The target was a periplasmic protein from Burkholderiaceae.

Target sequence: MIITFASQPPVYQGDVPSLTFAAFADGEHIACTISAEALEDHFGAASWREEDLQQAFESHRSSIEGAAEHVLSRVGGTSTSVMLRSGFFRFREARAQTSSSRA

Starting nanobody (VHH) binder, numbered sequentially along the chain: QVQLVESGGGLAKPGGSLRLSCVATGTLKNFSVKGWYRQAPGKDRELVAEIDRDGSASYADSVKGRFTISRDDAKNAVYLQMSDLKSEDTAVYYCNIESFDLTGGMIVLDDYWGQGTRVTVSS

Computed backbone of the complex, before any changes:
């Protein structure tokens, strides 16, 4: 399965403070959402205000996209959306940081 | 809420065997990937073995042929049979379970970790 991500800034959603960004799994569009809590807990967001969430996302875009890729590869390409919550990231950075290896 | 309870760690001599067990309390979603990770002092946590929802297992090169992962989904359990233990296997071993359903409109992969069980291999 080949996964790519749109380069546009993520879309802020104030009702459930979160950011939504686009992935494509074998060409199929999948909405990926990361919670404000996850951005604050794991990616340095200073607050849950939109500008702070956007800054945290862009500063850690590759790590957040890597987490979405991991979820998509586990669940397969049949989902129309995935949600990344704070609990998912407790030990994920240790794996993601070491798994960018060349084969 | 799901909690993972590990057991089976302890002291072993080189060439010895241990069997690690991990049982999830509570209810897992219908699909899961289960695994064992380890962390030696001063080193990063590394994948030891994982077993996919279809029963396919994979192993770190350093443990292939010596360790066997298995799962018992009726008991919400995953096991690691460790044989031919070496001093380099000394670490805290952590159980990991990723759990998900495919029937929702928005997929959430639940990620659970145990507190760790220590394995010490020394003469």
């Amino acid at each position: 399965m080949i996964i790519t991500f749109a380069s546009q800034p993520p879309v802020y959603q104030g009702d459930v403070p979160s950011l939504t960004f686009a992935a494509f799994a074998d060409g199929e569009h999948i909405a990926c959402t990361i919670s404000a809590e996850a951005l604050e807990d794991h990616f340095g967001a200073a607050s849950w205000r939109e500008e702070d969430l956007q800054q945290a996302f862009e500063s850690h875009r590759s790590s957040i996209e890597g987490a979405a890729e991991h979820v998509l590869s586990r669940v397969g390409g049949t989902s129309t959306s995935v949600m990344l919550r704070s609990g998912f990231f407790r030990f994920r950075e240790a794996r993601a940081q070491t798994s960018s290896s060349r084969a | 809420q799901v909690q993972l309870v590990e057991s089976g760690g302890g002291l072993a001599k080189p060439g010895g065997s241990l069997r690690l067990s991990c049982v999830a309390t509570g209810t897992l979603k219908n699909f899961s990937v289960k695994g064992w990770y380890r962390q030696a002092p001063g080193k990063d946590r590394e994948l030891v073995a994982e077993i996919d929802r279809d029963g396919s297992a994979s192993y770190a090169d350093s443990v292939k042929g010596r360790f066997t992962i298995s799962r018992d989904d009726a008991k919400n359990a995953v096991y690691l049979q460790m044989s031919d233990l070496k001093s380099e296997d000394t670490a805290v071993y952590y159980c990991n379970i990723e759990s998900f359903d495919l029937t929702g409109g928005m997929i959430v992969l639940d990620d659970y970790w145990g507190q760790g069980t220590r394995v010490t291999v020394s003469s």

All structures and effects described here came from computation, and none was measured experimentally.

The first variant combined I107F and V108T in CDR3 and scored far below the starting design. Binder I107 had rested against target V75 and S79 and formed backbone hydrogen bonds with S81 and M83, while binder V108 contacted target M83 and R85. The variant could not be placed reliably on the target, and the separate effects of a bulkier residue at 107 and a more polar one at 108 were unresolved.

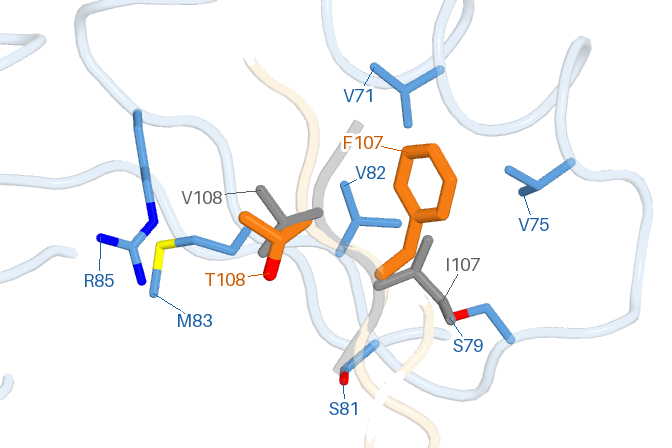
I107F and V108T near target V75, S81, M83 and R85, with old side chains in gray, new ones in orange and target residues in blue. These views use one predicted model apiece and draw its polar contacts as dashes; only those that persist from model to model count as bonds in the text.

With F100Y and V108Q, also in CDR3, the binder scored below the starting design. Binder F100 had lain against target R74 and V75, and binder V108 against target M83 and R85. Both substitutions added polar groups that may have been costly to bury, but no dependable complex was obtained to show this.

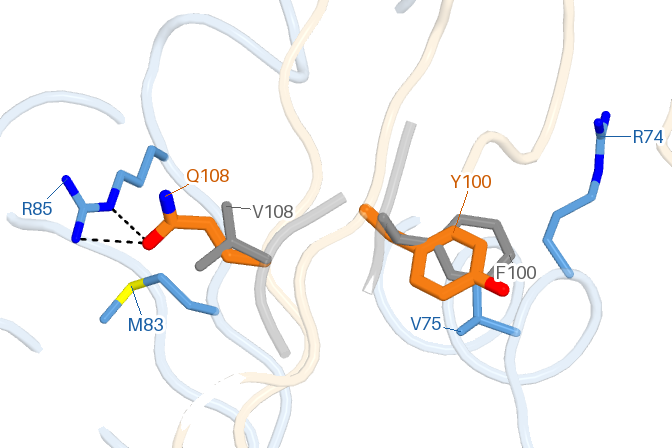
F100Y and V108Q with target R74, V75, M83 and R85.

The CDR3 substitution E98L was expected to reduce affinity. The glutamate had formed a hydrogen bond with target H70 and salt bridges with R74 and R95, whereas leucine contacted target F88. The binder shifted, losing the contacts of its F100, L102 and D111 with target R74, V75 and R95, respectively. The acid probably helped hold the loop between the two arginines.

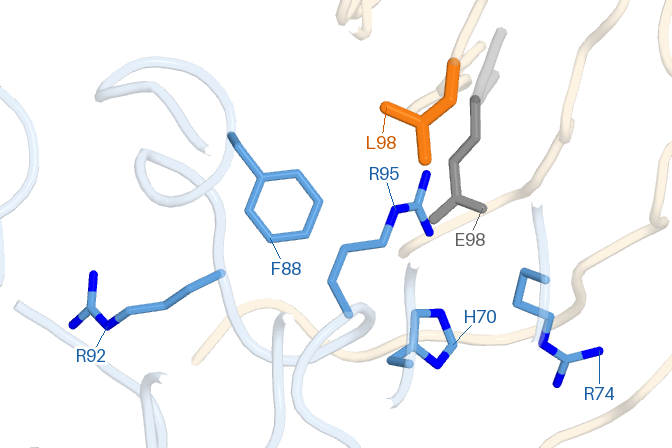
E98L with target H70, R74, F88 and R95.

A variant carrying E98D and M106S in CDR3 scored far below the starting design and had no well-defined binding mode. Aspartate kept the charge but may have been too short to reach target H70, R74 and R95. Serine also removed most of the side chain that had covered target M83, so either change could have been responsible.

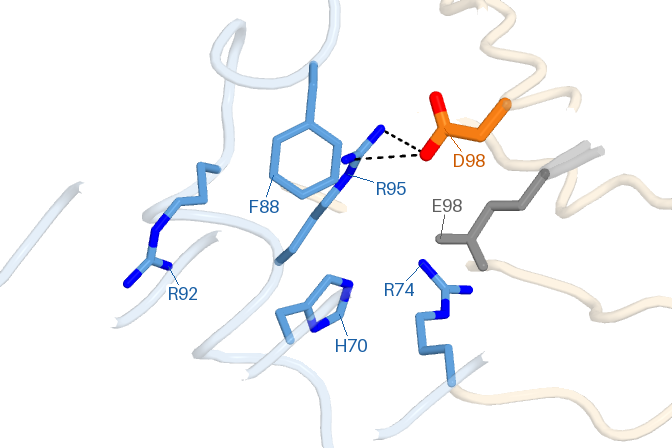
E98D with target H70, R74 and R95.

G105P, in CDR3, was expected to reduce affinity greatly. The glycine backbone had been hydrogen bonded to target T80 and S81, and with proline the binder's position became uncertain. Proline restricts backbone geometry, which the starting loop may have been unable to accommodate.

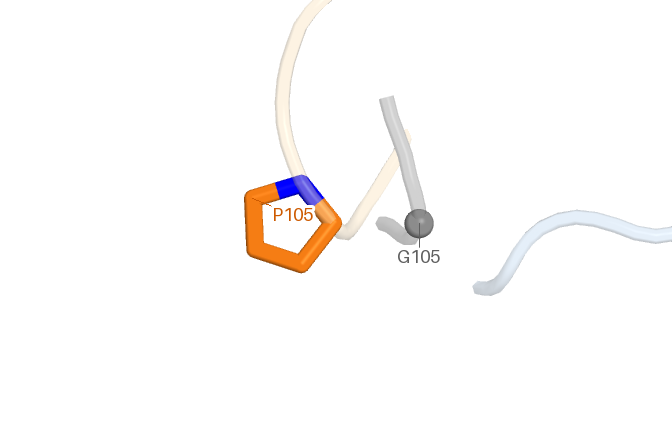
G105P, with no target residue near enough to be drawn.

On its own, I107F scored far below the starting design, again without a reliable complex. It was therefore sufficient for a loss like that of the first variant. The aromatic ring probably fitted poorly beside target V75 and S79, disturbing the backbone pairing with target S81 and M83.

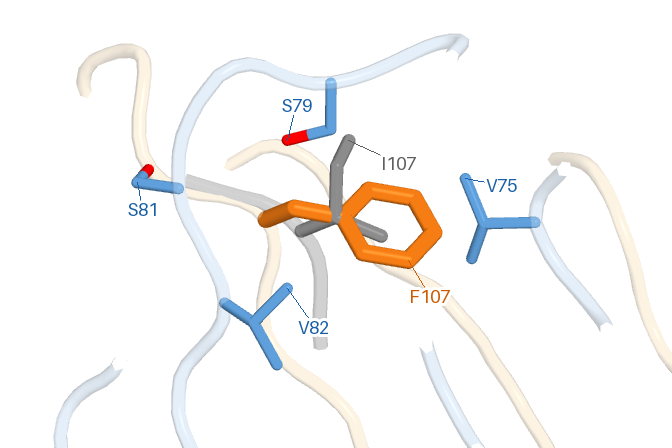
I107F with target V75, S79, S81 and V82.

Next, L109P in CDR3 was expected to enhance affinity. Proline kept the leucine's contacts with target V71 and F88 and added L84. Binder E98 also settled against target H70, and binder F100 against target V71. The compact ring may have stiffened the loop in a shape suited to this hydrophobic patch. This variant became the current lead.

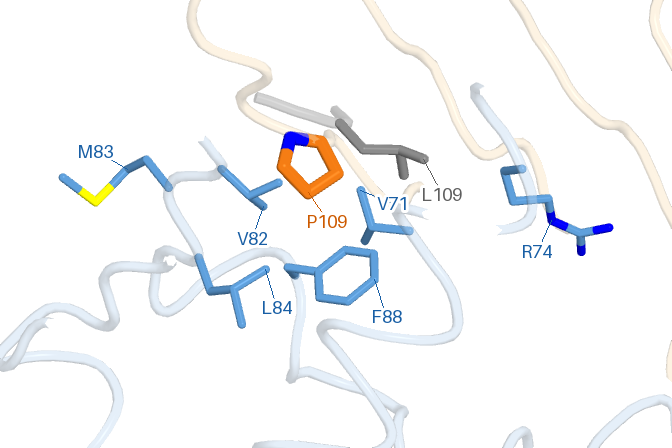
L109P with target V71, L84 and F88.

Adding V33K in CDR1 and G105R in CDR3 gave a variant that scored far below the current lead. Like the valine, binder K33 touched target R74, but it brought a positive charge close to that arginine. Binder G105 had only grazed target S79, T80 and S81, whereas R105 formed a backbone hydrogen bond with S81. Repulsion at position 33 was a plausible cause, although it was not isolated.

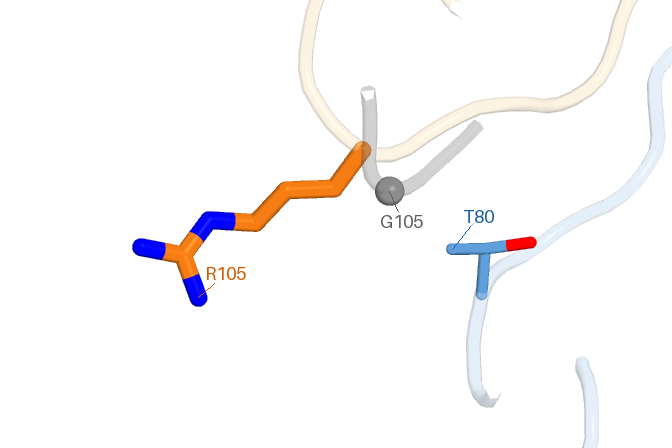
G105R with target T80.

When G105P was introduced alongside P109, it scored about level with the current lead and was not retained. Proline replaced the glycine's marginal contacts with backbone hydrogen bonding to target S81, while binder F100 lost contact with target V71, changes that may have offset each other. Tolerance of proline here evidently depended on the rest of the loop.

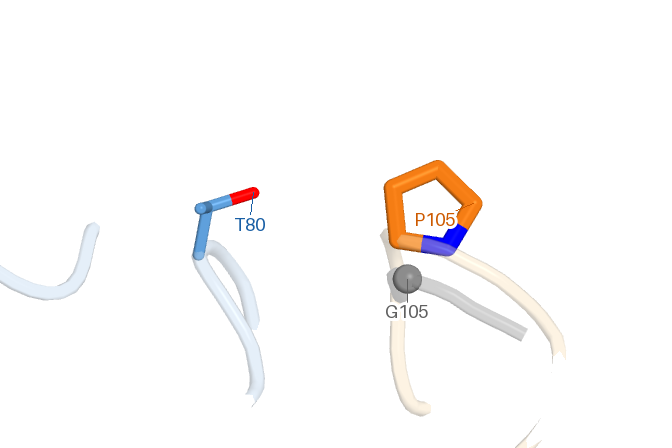
G105P with target T80.

The CDR3 variant M106R scored above the current lead and replaced it. Arginine lay against target S81 and M83, just as methionine had, so the contacts did not explain the gain. Its long aliphatic stem could presumably serve the same role as the methionine side chain.

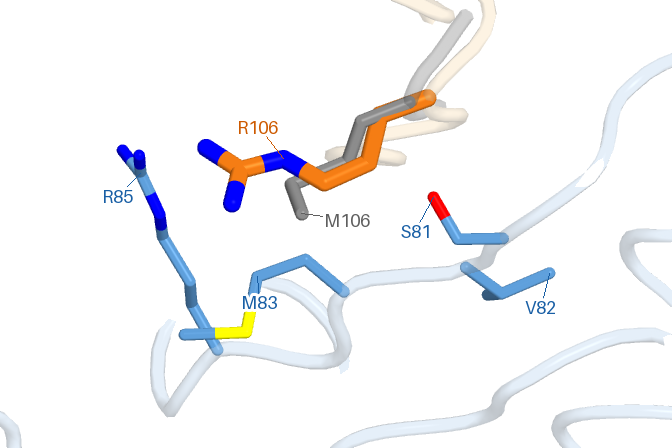
M106R with target S81, V82, M83 and R85.

A large reduction in affinity was expected for I107M. In the current lead, binder I107 nestled among target V71, V75, S79 and V82. Methionine preserved the backbone pairing with target S81 and M83 but no longer touched S79. Binder G105 gained a hydrogen bond to target T80, while binder E98 and R106 lost close packing with target R95 and S81, respectively. The site appeared to prefer isoleucine, whose β-branched shape also favors an extended backbone.

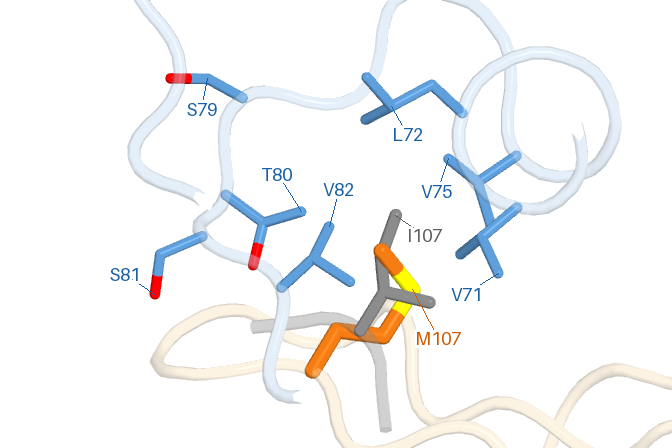
I107M with target V71, V75, S79 and V82.

D111W, in CDR3, scored far below the current lead. The aspartate had contacted target F88 and formed a salt bridge with R95, and tryptophan touched both but could not supply the charge. Binder E98 also lost its salt bridge to target R95, and framework R45 of the binder separated from target A94. Aromatic bulk seemed a poor exchange for these charge pairs.

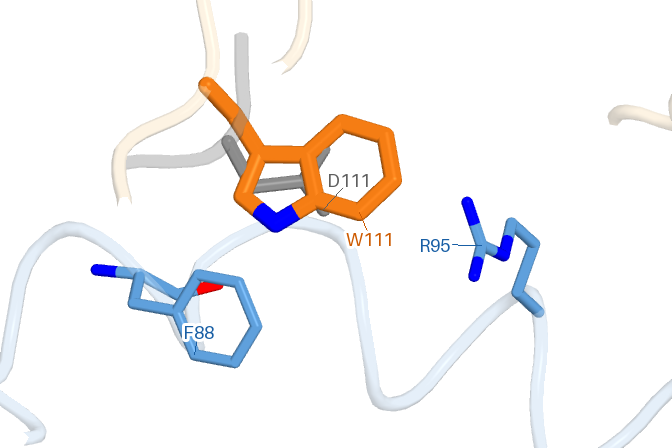
D111W with target F88 and R95.

The charge reversal E50K in CDR2 was expected to reduce affinity sharply. A salt bridge with target R74 gave way to two positive charges in close proximity, and binder E98 lost its salt bridge with target R95. This suggested that target R74 needed an acidic partner at binder position 50.

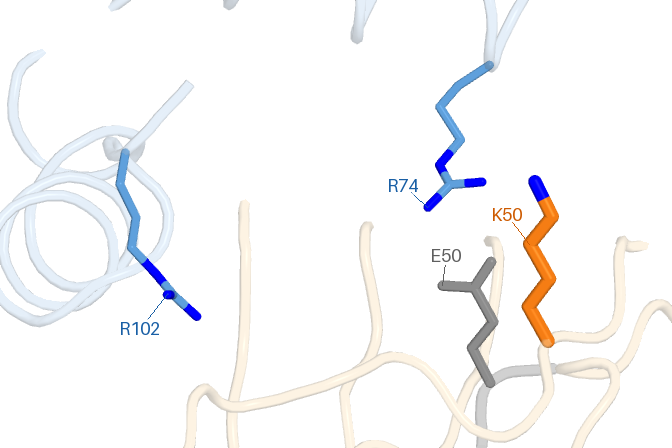
E50K with target R74 and R102.

Together, the CDR3 substitutions N96Y and G105Q scored far below the current lead. Binder N96 had been hydrogen bonded to target R95, whereas tyrosine made no persistent contact. At binder position 105, the backbone hydrogen bond moved from target T80 to S81, and glutamine touched S79. Binder E98 and D111 gained salt bridges with target R92, but E98 packed less closely against H70. The lost bond to target R95 may have mattered, although neither substitution was tested alone.

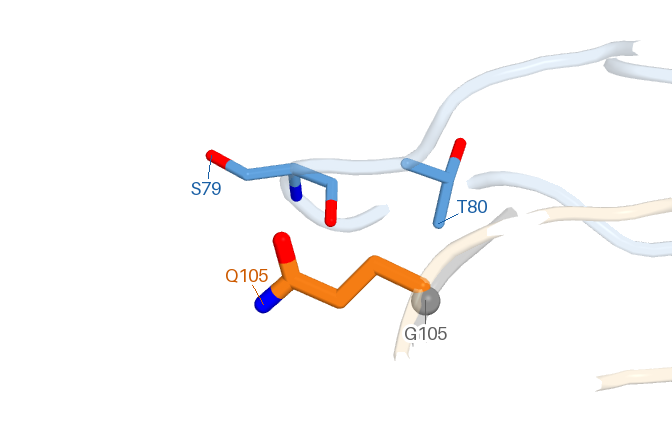
G105Q with target S79 and T80.

I107Q was expected to reduce affinity severely, and its placement on the target was unreliable. Glutamine would have put a polar amide among target V71, V75 and V82, where isoleucine had fitted. Given the phenylalanine and methionine variants, both shape and hydrophobicity probably mattered here.

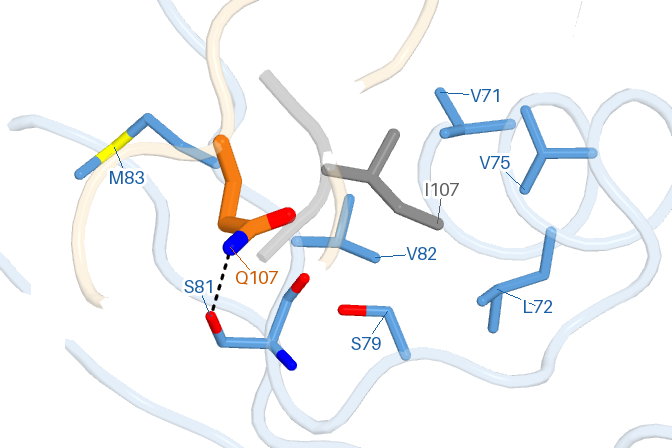
I107Q with target V71, V75, S79 and V82.

The CDR1 pair N30G and V33I scored above the current lead and was carried forward. Neither residue at binder position 30 contacted the target consistently, and isoleucine at 33 rested against target R74, as valine had. Binder R53 in CDR2 gained a hydrogen bond to the backbone of target R74, while binder E98 lost close packing with target R95 and binder G105 lost its bond to target T80. A small adjustment of the loops may have helped, but neither substitution could be credited alone.

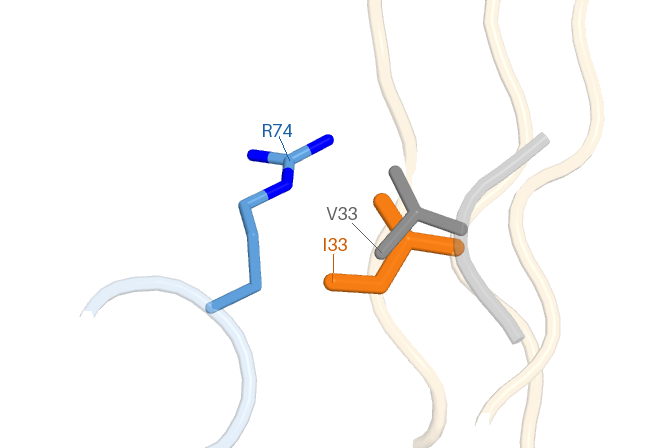
V33I with target R74.

Combining I33D in CDR1 with V108W in CDR3 was expected to reduce affinity. Binder D33 formed a salt bridge with target R74 in place of the isoleucine's nonpolar contact, but binder E98 lost its own bridge to that arginine, suggesting competition. Tryptophan kept the valine's contact with target R85 and added M83. Binder L47, R53 and E98 gained contacts with target T98, V75 and R95, respectively, while binder R106 and P109 parted from target S81 and L84. The cost could not be assigned to either substitution.

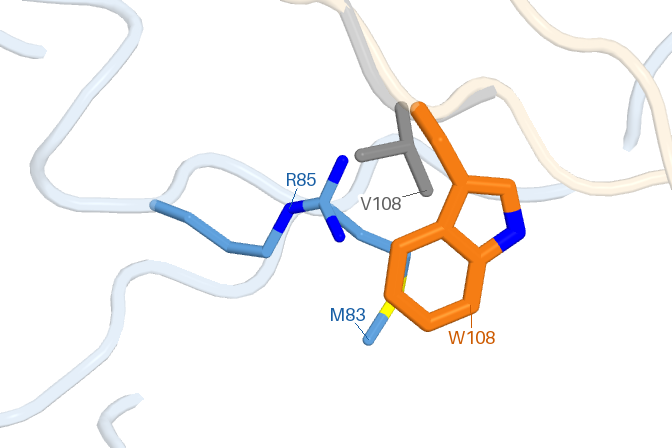
V108W with target M83 and R85.

The best design carried N30G, V33I, M106R and L109P. It scored far above the starting design, and its interface was predicted with confidence.

Final sequence: QVQLVESGGGLAKPGGSLRLSCVATGTLKGFSIKGWYRQAPGKDRELVAEIDRDGSASYADSVKGRFTISRDDAKNAVYLQMSDLKSEDTAVYYCNIESFDLTGGRIVPDDYWGQGTRVTVSS

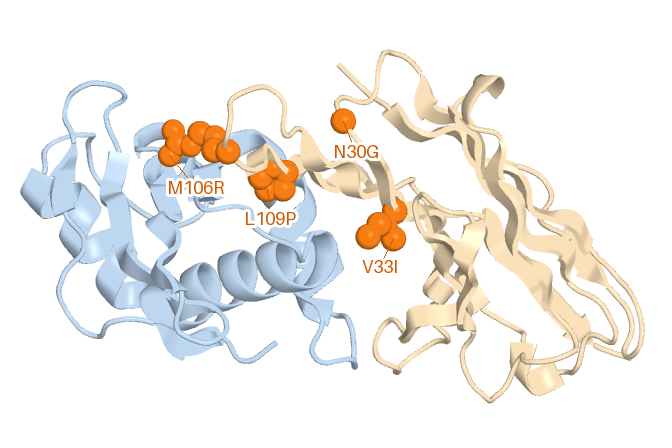
The final complex, with the target in pale blue, the binder in pale orange and side chains that differ from the start as orange spheres.

Overall, the predictions favored a CDR3 that paired its backbone with target S81 and M83 and covered the adjacent hydrophobic surface. This called for isoleucine at binder position 107, against target V71, V75 and V82, and proline at 109, against target V71, L84 and F88. Arginine was preferred to methionine at binder position 106. Binder F100 and V108 stayed in place, although their replacements were tested only in pairs.

The predictions also favored acids facing the target's arginines: binder E50 for target R74, binder E98 for target R74 and R95, and binder D111 for target R95. In the best design, binder I33 provided a nonpolar contact with target R74, binder N96 was hydrogen bonded to target R95, and binder W113 covered target F91 and R95. The changes to avoid were added positive charge beside target R74, hydrophobic replacements for the acids at binder positions 98 and 111, and aromatic, unbranched or polar side chains at binder position 107.